Client: What is the target, and where is its site?

Consultant: It is a DUF2087 domain-containing protein from a Dehalococcoidia bacterium. The site spans helices and a loop, mixing charged and hydrophobic side chains.

Client: Here is the target sequence: MTTQPNRPEEHIEDPVAALHQRARQLDRLLDDRGRVVRWPKRHKHRQLILDYLIEHIEPRQVMTEREVGALLDSLHTFRDVPLLRRCLVDEGMLERKRDGSAYWRPHRA

The starting binder is a nanobody: DVQLQESGGGLVQAGGSLRLSCAASGSISLLFFMGWWRQAPGKEREFVARILFDGRTYLADSVKGRFTISIDSAENTLALQMNRLKPEDTAVYYCFAYSSRFYWGQGTQVTVSS

Co-folded model of the target and the binder:
Amino acid sequence: MTTQPNRPEEHIEDPVAALHQRARQLDRLLDDRGRVVRWPKRHKHRQLILDYLIEHIEPRQVMTEREVGALLDSLHTFRDVPLLRRCLVDEGMLERKRDGSAYWRPHRA
Amino acid sequence: DVQLQESGGGLVQAGGSLRLSCAASGSISLLFFMGWWRQAPGKEREFVARILFDGRTYLADSVKGRFTISIDSAENTLALQMNRLKPEDTAVYYCFAYSSRFYWGQGTQVTVSS
């Protein structure tokens, strides 16, 4: 039977505990429908949001700018699709043609 | 990796009940939450419910008081108990799970006739 360990003075990152901590931080940024409710000030919290959002796009899915916008609009409440789309592209999580005709997740090994 | 398989869909009359199940296998000890989304023909997919690893549950307003989400830890099975079903609940219901990425089932059809 596994219990949460007491906080040891030597910091050894438990990967399961770290995953759950990240997920709890993400949960505080979601409403009860799974929509992101704010764009936080800290970069690490913004990255949690972007990691969450990109996972709603299938790896082989190719979308138009309009389709990406509609998906992002359904996943947040603060009405700033251009911000989220730009951040995903700037972080290299989405790639696109310059004319916006196609967006996709970059291929990874 | 995690594999998800839904079951329990079908045809039911309005006012009736139905219980969906989602069996999870693979690296399930790392899941943070599981849940259900649904998609009706011609509509955007819609969040239904999720349950976190610590037992907290969230339900969409449209189903609160009618649906209950739970996990059977002995069988590693997510369940959605759907009571007082309405024709508006007609949709394909998808099981999902999240850790560092989403895993999705293939979906199960629920049809509520008036």

How do they meet?

Consultant: All structures and outcomes here are computed predictions, untested by experiment. Numbering runs sequentially along each chain, without an antibody scheme. In the binder's CDR1, F32 lies against target A23, R24 and D27. In CDR2, R50 and R56 form salt bridges with target D27. In CDR3, Y98 meets target L26, and F102 rests on target Y52, E55 and H56.

Client: Do the binder replacements L52->G + F53->V weaken the interaction?

Consultant: Yes, they weaken the predicted interaction. In CDR2, L52 rests against target D27, and F53 against target H20 and R24. With both shortened, the binder has no reliable placement, perhaps because too much contact surface is gone. The starting design remains the current lead.

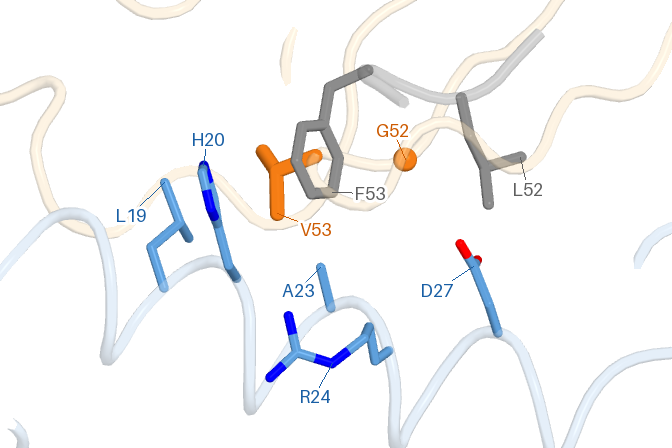
L52->G + F53->V near target L19, H20, A23, R24 and D27, with old side chains gray, new ones orange and target residues blue. Throughout, dashed lines are the polar contacts of just the one model drawn; only those that persist from model to model count as bonds in the text.

Client: Say what S29->L + F53->P does to the interaction.

Consultant: It tightens the modelled interaction, making this the current lead. S29 in CDR1 only grazes target H20, whereas L29 makes a backbone hydrogen bond to it. P53 keeps target H20 but gives up R24. Binder Y98 gains target E55, and binder R56 loses its salt bridge. Neither replacement can be credited alone.

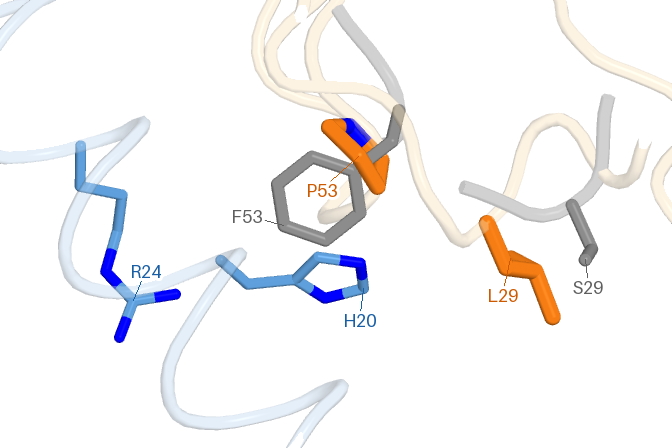
S29->L + F53->P beside target H20 and R24.

Client: Is binding worse or better with P53->E + F102->S?

Consultant: Far worse, as predicted. Binder P53 touches target H20, while F102 covers target Y52, E55 and H56. The new design has no trustworthy pose. Trading a broad ring for a small polar group may be costly, though the added charge could also matter.

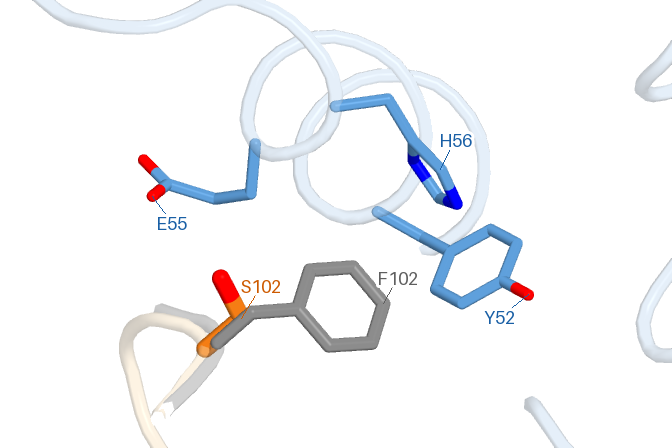
F102->S, laid onto the earlier pose, with target Y52, E55 and H56.

Client: Quick question: does Y98->K improve binding?

Consultant: No, it is predicted to bind far worse. Binder Y98 nestles against target L26, Y52 and E55 and hydrogen bonds to the Y52 backbone. Lysine leaves the placement uncertain, plausibly because a flexible, charged chain cannot stand in for a flat ring.

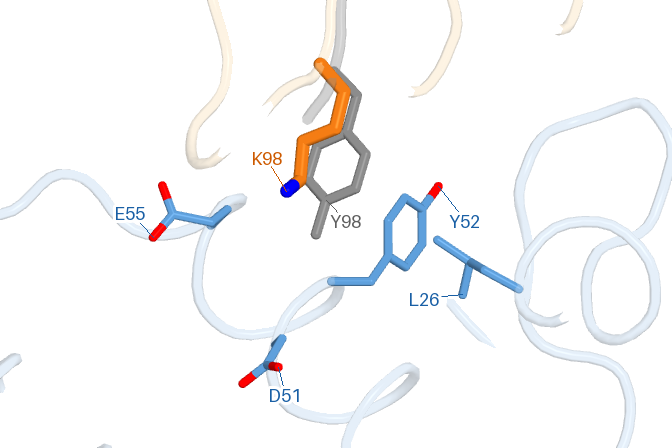
Y98->K, laid onto the earlier pose, with target L26, D51, Y52 and E55.

Client: Does binder L30->M weaken the interaction?

Consultant: Yes, the computed interaction weakens. This CDR1 leucine just brushes target V16 and L19, and methionine holds no steady contact. The binder shifts: its F32 trades target R22 and A23 for H20, its F33 gains target A23 and L26, and its L29 loses the hydrogen bond. That rearrangement may explain the cost.

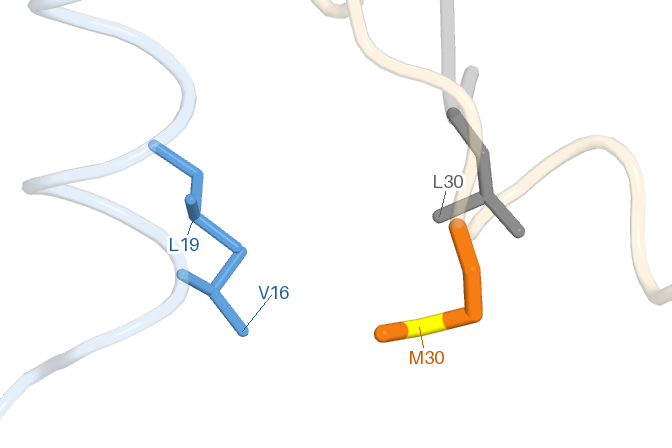
Binder L30->M near target V16 and L19.

Client: What does D54->L + R101->L do to the interaction?

Consultant: It loosens the predicted interaction. D54 in CDR2 forms a salt bridge with target R24, and R101 in CDR3 lies against target E55. With the leucines, no dependable pose emerges. Each removes a charge opposite to its partner's, so either could be responsible.

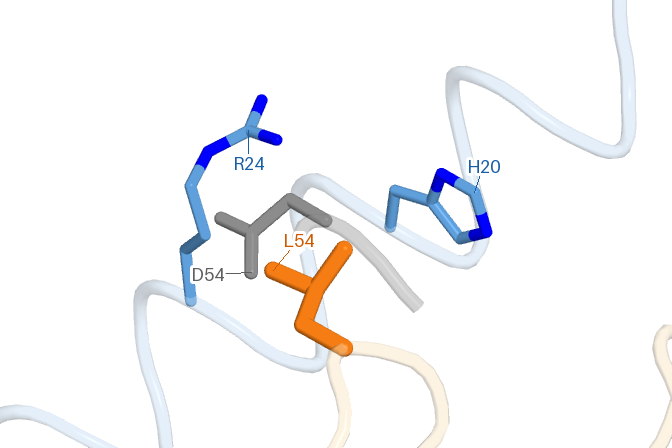
D54->L beside target H20 and R24.

Client: Is binding worse or better with Y98->R?

Consultant: Much worse in the prediction. Tyrosine's fit against target L26, Y52 and E55 gives way to an unresolved pose. Arginine is large and has a flat tip, so bulk alone seems insufficient, and the nearby target acids apparently do not make a positive charge welcome.

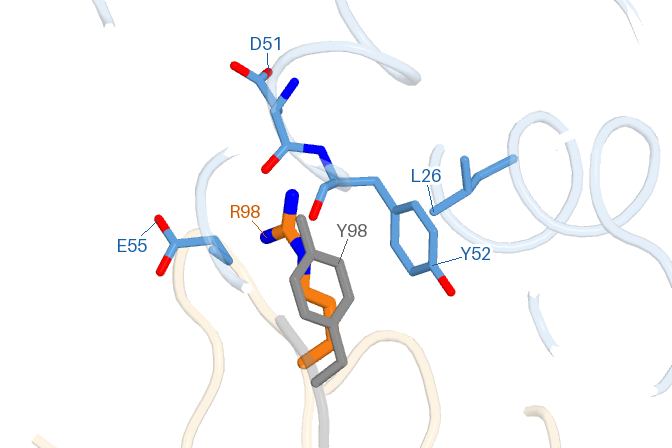
Y98->R with target L26, D51, Y52 and E55.

Client: Does P53->Y + R101->T make it bind better?

Consultant: No, expected binding falls sharply. The current lead has P53 on target H20 and R101 on target E55, but this design cannot be placed with confidence. Threonine may be too short to reach E55, or tyrosine may fit poorly, and the pair cannot distinguish these.

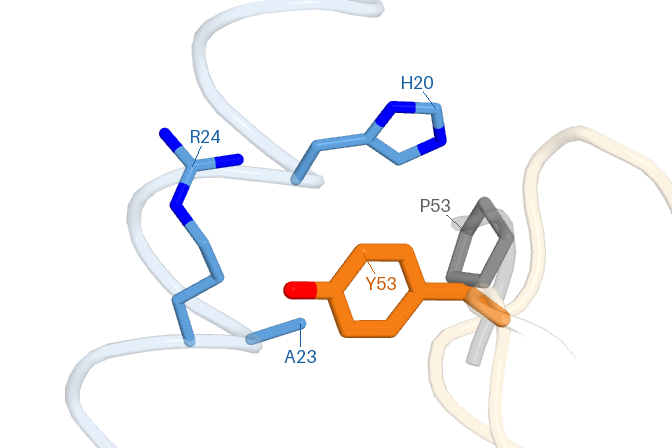
P53->Y near target H20, A23 and R24.

Client: Does P53->L + Y98->G weaken the interaction?

Consultant: Yes, it greatly weakens the modelled interaction. Binder P53 meets target H20 and Y98 spans target L26, Y52 and E55, while the new pose is unreliable. Glycine removes the whole side chain, and the earlier Y98 results make it the likelier cause.

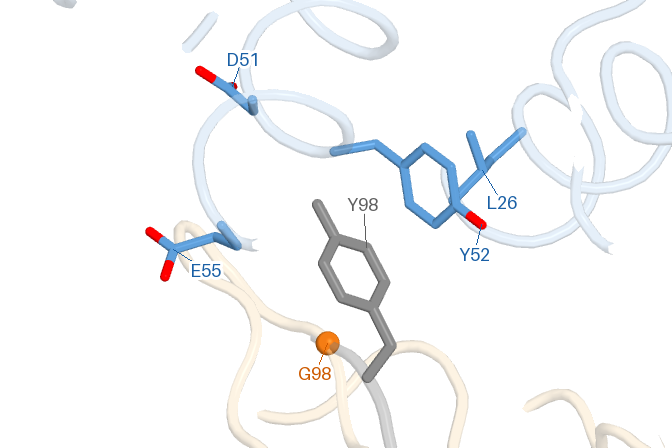
Y98->G with target L26, D51, Y52 and E55.

Client: Say what Y98->N does to the interaction.

Consultant: It loosens the predicted interaction severely, leaving no clear docking position. Asparagine can hydrogen bond, but it probably lacks the reach and surface to engage the target Y52 backbone while covering L26 and E55 as tyrosine does.

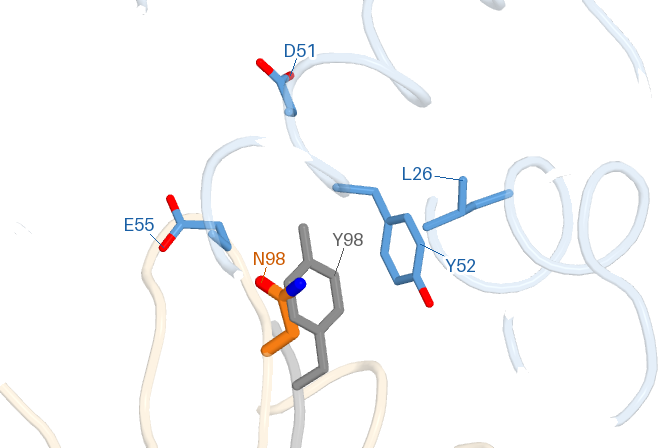
Y98->N with target L26, D51, Y52 and E55.

Client: Is binding worse or better with binder L30->I + R50->K?

Consultant: Far worse, by prediction. Binder L30 only skims target V16 and L19, but R50 pairs with target D27 and hydrogen bonds to the loop backbone at D31 and D32. The new design finds no convincing pose. Lysine keeps the charge without arginine's spread of hydrogen bond donors, a plausible cause, although isoleucine may contribute.

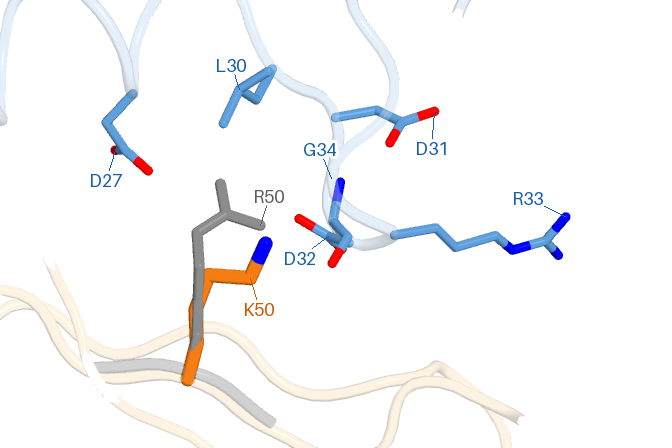
R50->K, laid onto the earlier pose, with target D27 and L30 through G34.

Client: Quick question: does Y58->G + F102->L improve binding?

Consultant: Yes, predicted binding goes up, and both replacements join the current lead. Y58 in CDR2 hydrogen bonds to target D27 and touches D32, while glycine makes no lasting contact. L102 lets go of target Y52, keeps E55 and H56, and adds a backbone hydrogen bond to E55. Elsewhere, binder F33 gains target L26, L52 gains target A23, and Y98 hydrogen bonds to the target D51 backbone. These gains may outweigh the losses.

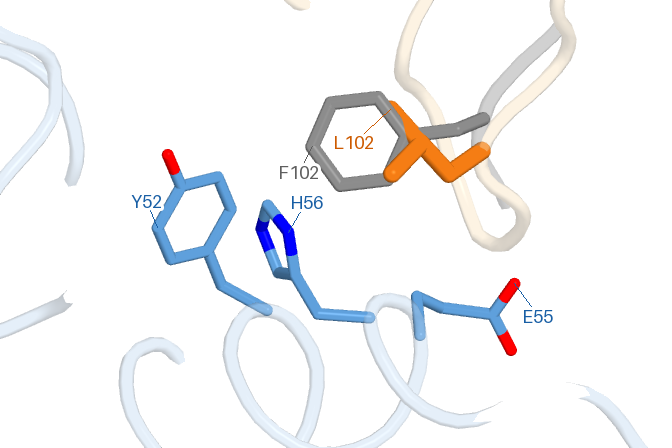
F102->L beside target Y52, E55 and H56.

Client: Does F33->D weaken the interaction?

Consultant: Yes, the computed interaction is far weaker. F33 in CDR1 sits on a hydrophobic patch of target L26, L30 and Y52. With aspartate the pose is uncertain, probably because burying a charge there is costly and the ring's packing is lost.

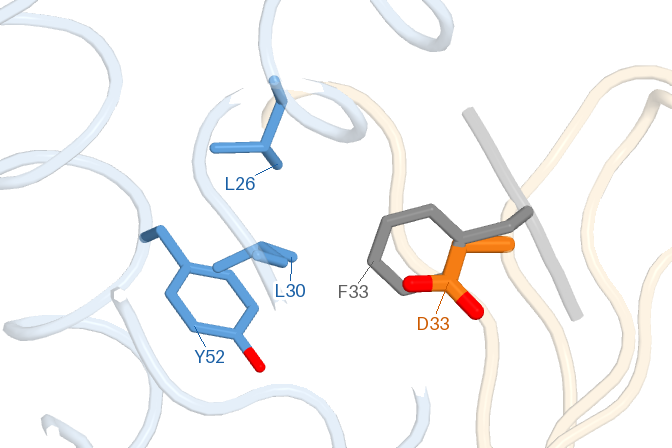
F33->D with target L26, L30 and Y52.

Client: What does L31->A + Y98->L do to the interaction?

Consultant: It loosens the modelled interaction. L31 in CDR1 lightly touches target L19 and H20, which alanine does not maintain. L98 merely grazes target L26, lacking tyrosine's wider packing and its bonds to the target D51 and Y52 backbone. Binder F33 and W37 gain contacts, apparently too little to compensate, while L29 and F32 lose some.

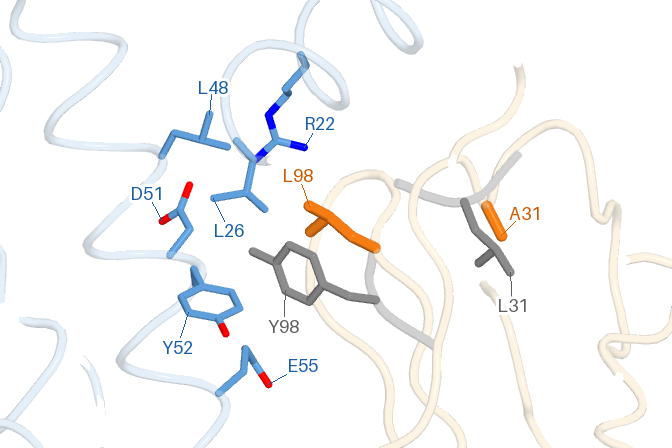
L31->A + Y98->L near target R22, L26, L48, D51, Y52 and E55.

Client: Is binding worse or better with Y98->F + L102->R?

Consultant: It is predicted to be far worse. F98 keeps the ring packing but, without a hydroxyl, loses the hydrogen bonds to the target backbone. R102 retains target E55 and drops H56. Despite some new contacts elsewhere, binder L29 loses its bond to target H20, and R101 leaves target E55. The hydroxyl may matter, but this pair does not isolate it.

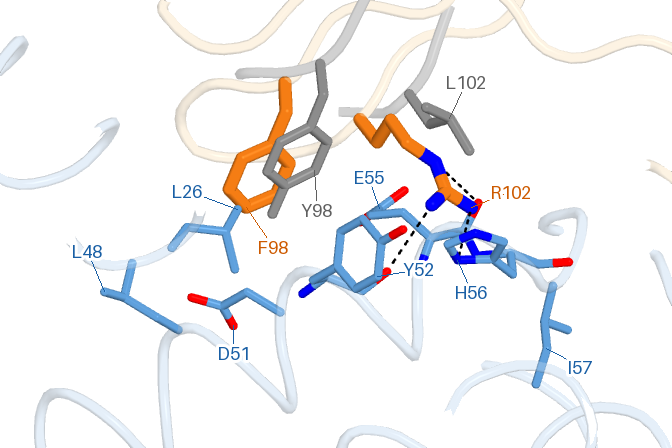
Y98->F + L102->R with target L26, D51, Y52, E55 and H56.

Client: Does R50->V + R101->L make it bind better?

Consultant: No, modelled binding is much worse, with no settled pose. Binder R50 engages target D27, L30 and the D31 backbone, and R101 meets target E55. Valine and leucine offer neither charge nor side-chain hydrogen bonds, which likely suits these acidic spots poorly.

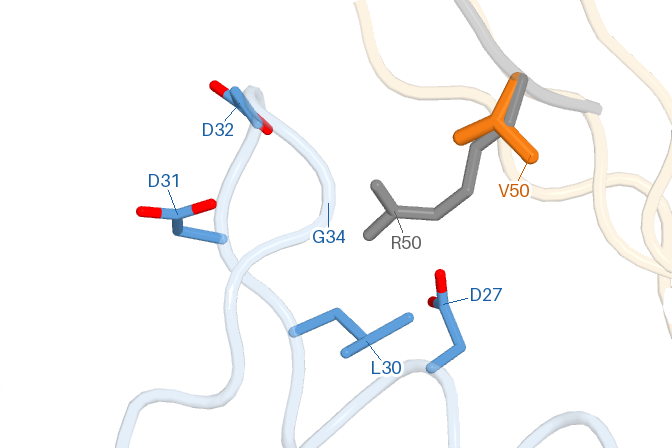
R50->V, laid onto the earlier pose, with target D27, L30, D31, D32 and G34.

Client: Does D54->K weaken the interaction?

Consultant: Yes, the predicted loss is large. Binder D54 forms a salt bridge with target R24, and with lysine no reliable placement remains. Reversing the charge probably turns attraction into repulsion.

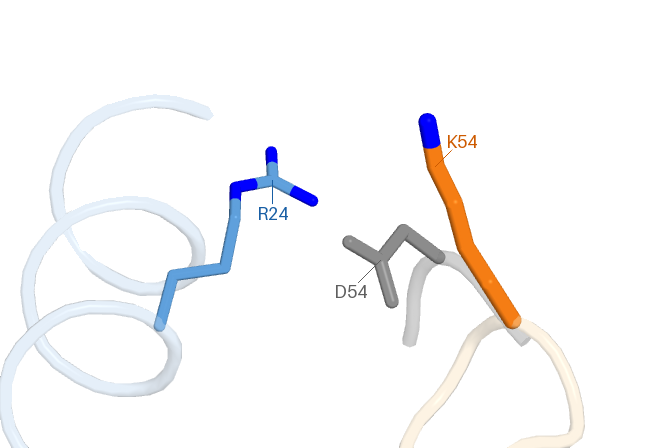
D54->K beside target R24.

Client: Say what P53->L + S100->D does to the interaction.

Consultant: Nothing notable; the predicted interaction holds, and the current lead stays. L53 touches target H20 as proline does, and D100 in CDR3 only brushes target E55, like serine. This tolerance suggests that glycine causes the drop with P53->L + Y98->G.

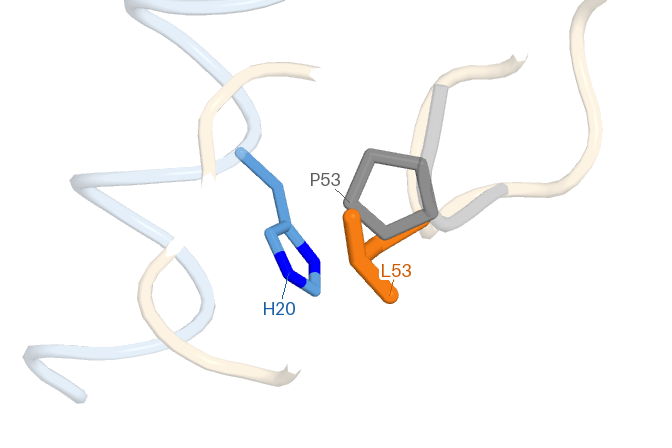
P53->L beside target H20.

Client: Is binding worse or better with L52->R?

Consultant: Better in the prediction, so this becomes the current lead. Binder L52 lies against target A23, R24 and D27. Arginine still leans on target D27, forms salt bridges with D27 and D32, and hydrogen bonds to the D31 backbone. Its reach and charge seem well suited to this acidic stretch. The pose shifts too: binder L30 settles on target V16, and F32 trades target L19, R22 and L26 for H20 and R24.

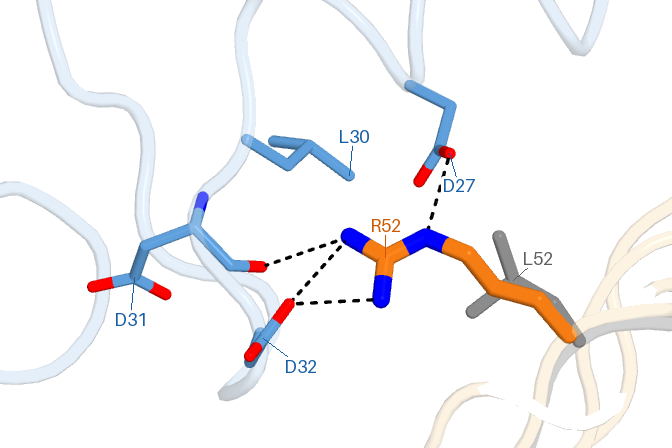
L52->R, with the old binder laid onto the new pose, near target D27, L30, D31 and D32.

Client: Which design is best overall?

Consultant: The one carrying S29->L + L52->R + F53->P + Y58->G + F102->L. It is predicted to bind far better than the start, with a confidently modelled interface.

Its sequence is: DVQLQESGGGLVQAGGSLRLSCAASGSILLLFFMGWWRQAPGKEREFVARIRPDGRTGLADSVKGRFTISIDSAENTLALQMNRLKPEDTAVYYCFAYSSRLYWGQGTQVTVSS

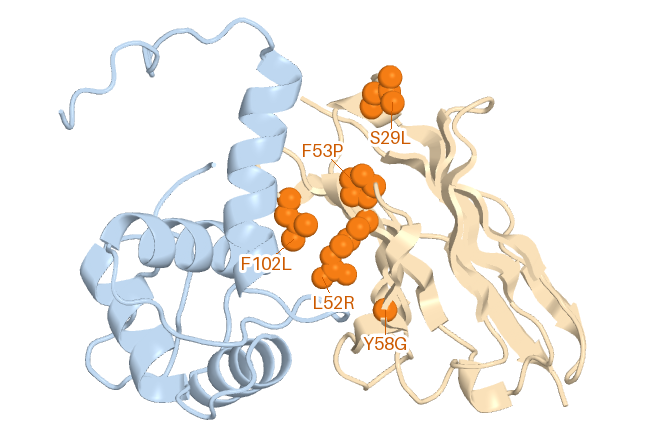
The whole final complex, with the target pale blue, the binder pale orange and side chains that differ from the start as orange spheres.

Client: What does this target want from a binder?

Consultant: The predictions favor arginines at binder positions 50 and 52, facing target D27 and the loop at D31 and D32. They also favor aromatic packing: binder F32 along the target helix from H20 to D27, F33 on target L30 and Y52, and Y98 on target A23, L26 and Y52. Every design replacing Y98 fares worse.

Around these, they favor keeping binder D54 acidic near target R24, binder L30 on target V16, R101 paired with target E55, and a hydrophobic residue such as leucine at 102 against target E55 and H56. The framework adds contacts, including binder E44 with target R66 and W37 with target L75. Binder position 53 appears to accept proline or leucine, and 58 can do without its ring, at least alongside L102.

They argue against charge at binder positions 33 and 98, a positive residue at 54, and, on the evidence of paired replacements only, giving up the arginines at 50 and 101.